A loop tryptophan was the landmark of this site on daunorubicin C-13 ketoreductase, and side chains from all three CDRs of the starting nanobody gathered around it. The structures and outcomes described here were computed rather than measured, so every statement about binding is a prediction from a modeled interface.

Target sequence: MRVFITGSADGLGRATAATLLGDGHDVIVHARSTERLAAVRDLLDRGATGVTGDLADPGAVRSVADQVNQGGPVDAVIHNAGVLDSPDVMSVNVVAPYLLTALIGQPRRLVYLSSGMHRGGRADVSRVRGGGSYSDSKLLVTTLALAVARRWPGTTSNAVDPGWVPTRMGGPGAPDDLRLGHLTQEWLATGDDRRAATTGGYWFHQRQQEPHPAAKDKEFQDDLLTELADLTGTRLD

Starting nanobody, numbered sequentially rather than by an antibody scheme: QVQLVESGGGLVQAGGSLRLSCAASGFSIEYANPAWYRQAPGKEREWVAAILSEGDITKYADSVKGRFTISRDNAKNTVYLQMNSLKPEDTAVYYCYVLGDRKYWGQGTQVTVSA

Each mutant was compared with the baseline, the best design up to that point. All substitutions were in the nanobody.

## Mutant 1: G100Y

G100Y, in CDR3, was predicted to impair binding severely. Glycine had only grazed the target's Leu84 and Met117, and the tyrosine mutant had no reliable docked structure. The ring may have lacked room, or the loop may have needed glycine's flexibility.

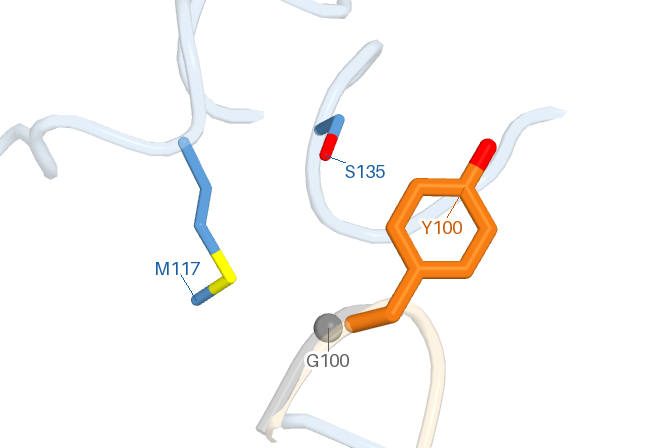
G100Y near the target's Met117 and Ser135, with the old side chain gray, the new one orange and target residues blue. Only one of the repeated predictions is pictured each time, with dashes for its possible hydrogen bonds; the text follows the consensus of the predictions, so the two can differ.

## Mutant 2: K59W

With K59W in CDR2, computed binding fell sharply. Lysine had rested on the target's Pro175 and formed a salt bridge with Asp176. No convincing complex emerged with tryptophan, whose bulky, neutral ring could not replace that charge pairing.

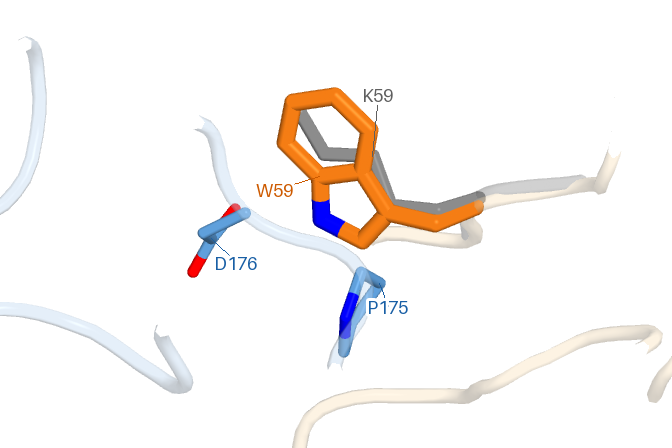
K59W, laid onto the baseline pose, beside the target's Pro175 and Asp176.

## Mutant 3: L52F and K103H

Combining L52F in CDR2 with K103H in CDR3 ranked far lower. Leu52 had brushed the target's Trp164, Pro175, Asp176 and Phe204, while Lys103 lay against Leu84 and hydrogen-bonded to the backbone of Arg168 and Met169. The mutant's placement was uncertain; crowding by phenylalanine or histidine's shorter reach could have been responsible.

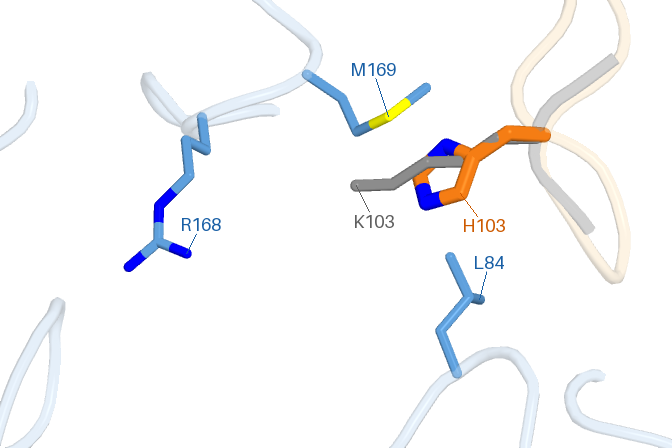
K103H with the target's Leu84, Arg168 and Met169.

## Mutant 4: N33Y and D101F

N33Y in CDR1 and D101F in CDR3 together lowered computed binding greatly, leaving no dependable pose. Asn33 had touched the target's Trp164. Asp101 had lain against Ser133 and Tyr134 and hydrogen-bonded to Ser135, both side chain and backbone. Phenylalanine could not make those bonds, though either new ring might have caused the decline.

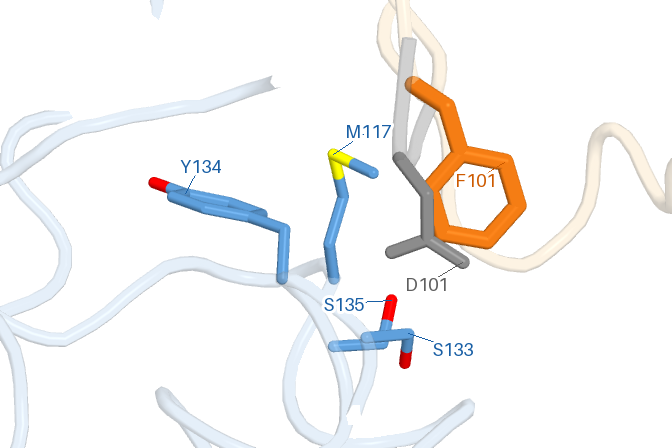
D101F among the target's Met117, Ser133, Tyr134 and Ser135.

## Mutant 5: S53N and L99S

The pairing of S53N in CDR2 and L99S in CDR3 ranked much lower, and could not be docked with confidence. Ser53 had skimmed the target's Gly116 and Met117, and Leu99 had packed against Trp164. Losing leucine's hydrophobic cover was a plausible cause, but asparagine's added size could not be excluded.

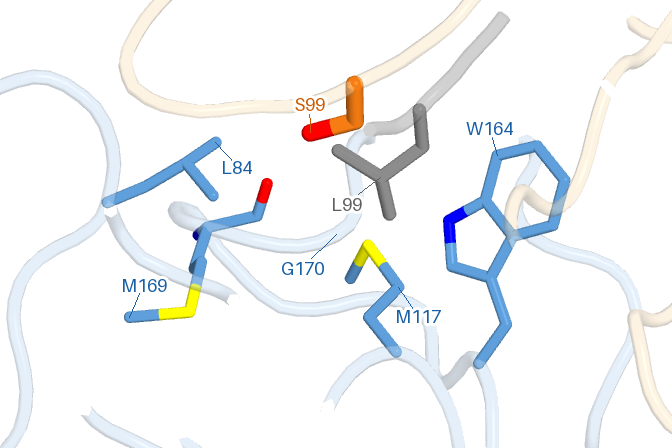
L99S, laid onto the baseline pose, with the target's Leu84, Met117, Trp164, Met169 and Gly170.

## Mutant 6: Y31E and Y97N

Y31E in CDR1 with Y97N in CDR3 was predicted to impair binding heavily. Tyr31 had covered the target's Arg119 and Gly120, and Tyr97 had met Trp164. The mutant found no settled position, perhaps because smaller polar side chains could not replace the broad aromatic surfaces.

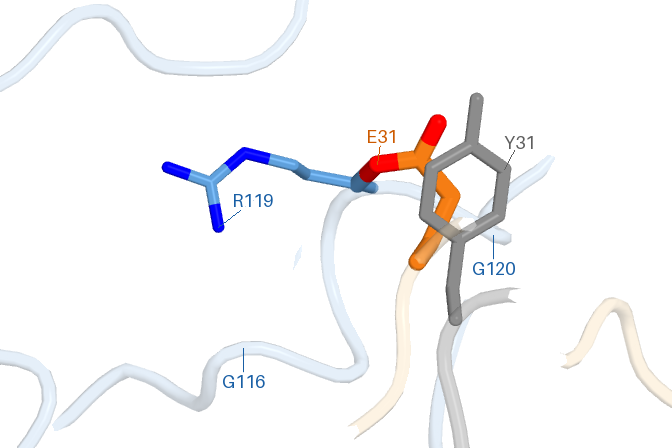
Y31E beside the target's Gly116, Arg119 and Gly120.

## Mutant 7: I57R

I57R, in CDR2, was predicted to improve binding. Isoleucine had simply packed against the target's Phe204. Arginine kept that contact and added a salt bridge to Asp176, while the nanobody's Leu52 settled onto Trp164 and Pro175. A long side chain with a positive tip apparently suited these aromatic and acidic neighbors. This mutant became the baseline.

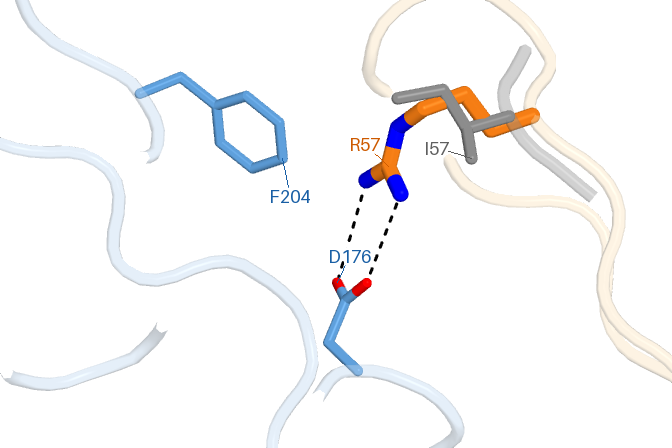
I57R with the target's Asp176 and Phe204.

## Mutant 8: E54N and G55E

Computed binding went up with E54N and G55E, both in CDR2. Glu54 had formed a salt bridge with the target's Arg119 and a hydrogen bond with Tyr202, but sat near the like-charged Asp161. Asn54 instead hydrogen-bonded to Asp161 and Gln209 and touched Phe204. Where Gly55 had made no lasting contact, glutamate paired with Arg207 and hydrogen-bonded to Gln209. Relieved repulsion and new polar contacts may both have helped, and both substitutions were carried forward.

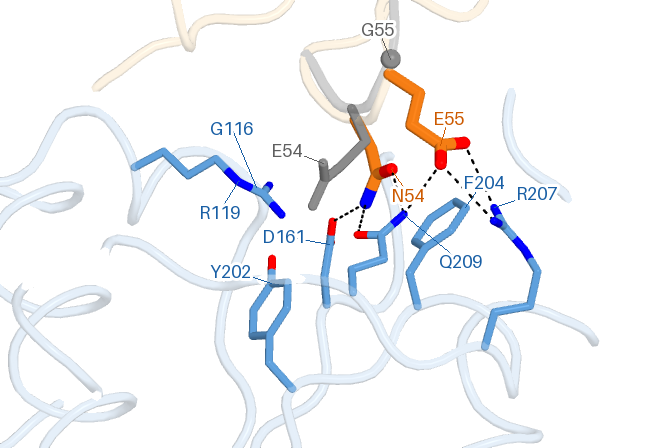
E54N and G55E with the target's Gly116, Arg119, Asp161, Tyr202, Phe204, Arg207 and Gln209.

## Mutant 9: Y31D

Y31D, alone in CDR1, ranked lower. Aspartate still touched the target's Arg119 and Gly120 but formed no salt bridge with the arginine. The contacts did not explain the decline, although tyrosine's larger surface may have mattered.

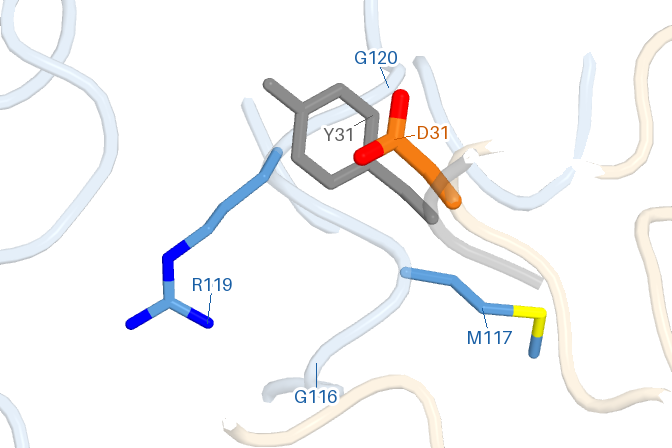
Y31D near the target's Gly116, Met117, Arg119 and Gly120.

## Mutant 10: Y31K and L99R

Y31K in CDR1 and L99R in CDR3 sent computed binding steeply down. Tyr31 had lain on the target's Arg119 and Gly120, and Leu99 on Trp164; their replacements gave no trustworthy complex. Lysine may have been repelled by Arg119, or arginine may have fitted poorly in leucine's place.

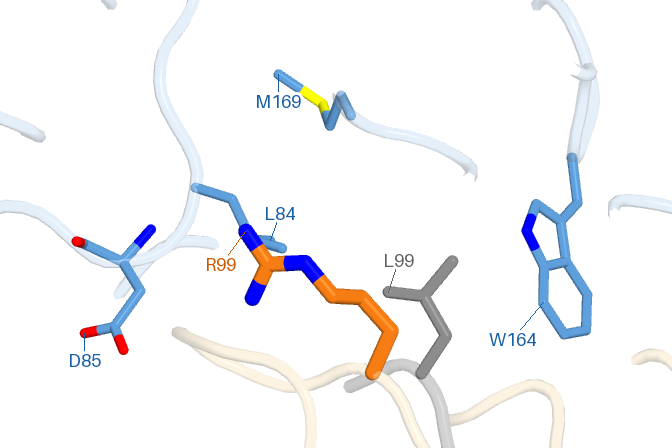
L99R, laid onto the baseline pose, among the target's Leu84, Asp85, Trp164 and Met169.

## Mutant 11: A50L and S53R

A50L plus S53R, both in CDR2, ranked far below the baseline. Ala50 had lightly touched the target's Trp164 and Pro175, as Ser53 had Gly116 and Met117. The mutant's binding geometry was unresolved. Both side chains had grown, so crowding at either position was possible.

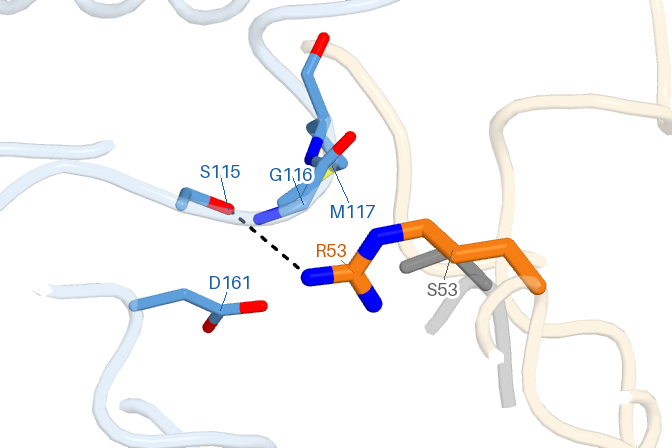
S53R with the target's Ser115, Gly116, Met117 and Asp161.

## Mutant 12: P34R and R102K

P34R in CDR1 together with R102K in CDR3 was predicted to improve binding. Pro34 had grazed the target's Trp164, whereas Arg34 had no steady partner. Lys102 still lay against Asp85 but lacked arginine's salt bridge. Elsewhere, the nanobody's Ser53 closed onto Gly116 and Met117, and Glu55 packed against Gln209 while losing its bridge to Arg207. The local contacts did not explain the gain, which may have reflected a subtle reseating. Both substitutions joined the baseline.

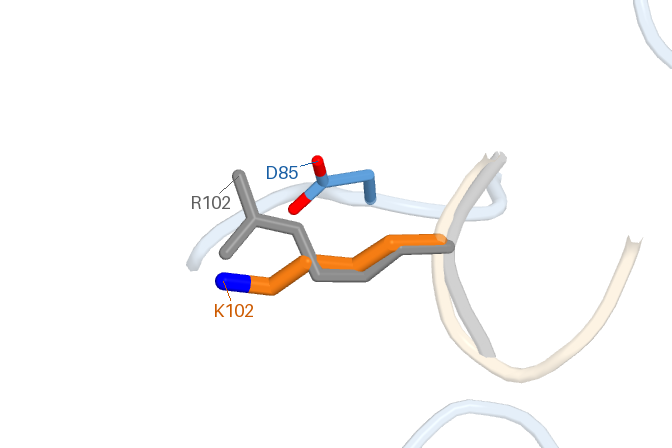
R102K beside the target's Asp85.

## Mutant 13: N54S and R57I

With N54S and R57I in CDR2, computed binding went down. Ser54 kept the hydrogen bond to the target's Asp161 but lost the one to Gln209, and Ile57 gave up the salt bridge to Asp176; both still touched Phe204. The nanobody's Ala50 gained contact with Trp164 and Glu55 recovered Arg207, evidently without compensating. The result agreed with the earlier predicted benefit of Arg57, leaving serine's share unknown.

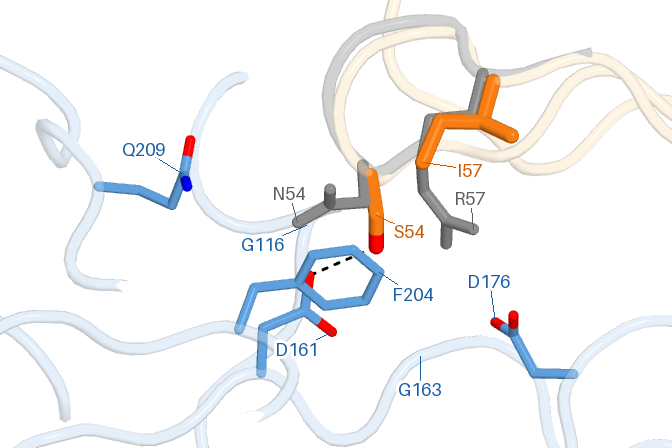
N54S and R57I with the target's Gly116, Asp161, Gly163, Asp176, Phe204 and Gln209.

## Mutant 14: Y31E and N54I

Y31E in CDR1 with N54I in CDR2 ranked much lower. Glu31 still met the target's Arg119 and Gly120. Ile54 kept Phe204 but could not hydrogen-bond to Asp161 or Gln209. The nanobody's Ala50 gained contact with Pro175, while Ser53 drew away from Met117 and Glu55 lost its packing against Gln209. Both the missing ring and the missing amide may have contributed.

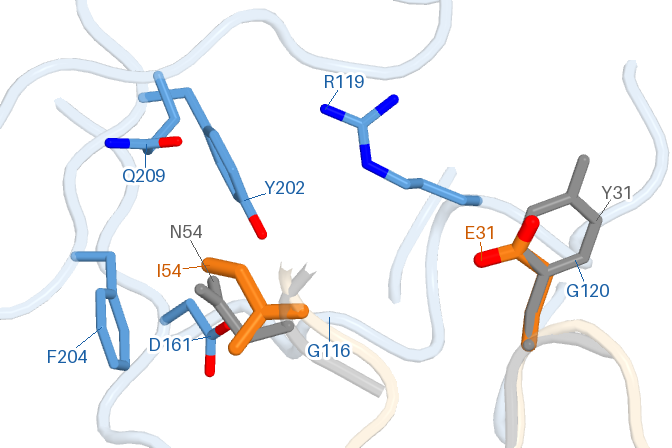
N54I and Y31E with the target's Gly116, Arg119, Gly120, Asp161, Tyr202, Phe204 and Gln209.

## What the site favored

Mutant 12 was the best design overall. Carrying P34R, E54N, G55E, I57R and R102K, it ranked far higher than the starting nanobody and had a confidently predicted interface.

Final sequence: QVQLVESGGGLVQAGGSLRLSCAASGFSIEYANRAWYRQAPGKEREWVAAILSNEDRTKYADSVKGRFTISRDNAKNTVYLQMNSLKPEDTAVYYCYVLGDKKYWGQGTQVTVSA

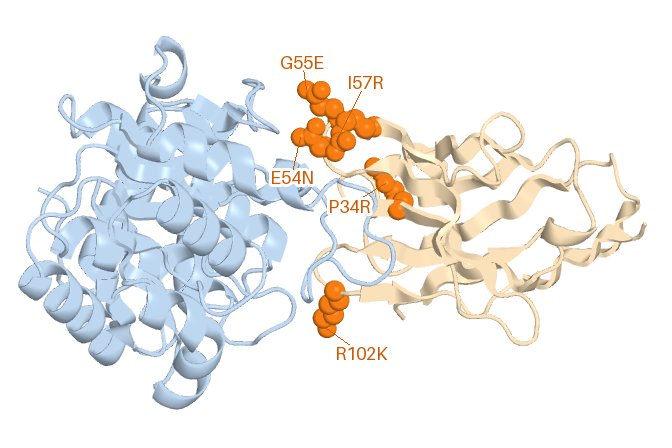
The final complex, with the target pale blue, the nanobody pale orange and side chains differing from the start as orange spheres.

The predictions favored keeping the target's Trp164 enclosed by the nanobody's Asn33, Ala35, Leu52, Tyr97 and Leu99, with Tyr31 covering Arg119 and Gly120. In CDR2 they favored positive side chains at 57 and 59 for the target's Asp176, and a neutral hydrogen-bonding residue at 54 for Asp161 and Gln209, alongside Glu55. In CDR3, Asp101 and Lys103 supplied hydrogen bonds to the target's Ser135 and Arg168 backbone, respectively, and Lys102 met Asp85.

The predictions disfavored bulk at nanobody position 100, tryptophan at 59 and aspartate at 31. Paired substitutions also cautioned, less conclusively, against other charges at 31, larger side chains at 50 and 53, polar or charged residues at 99, and a hydrophobic residue at 54.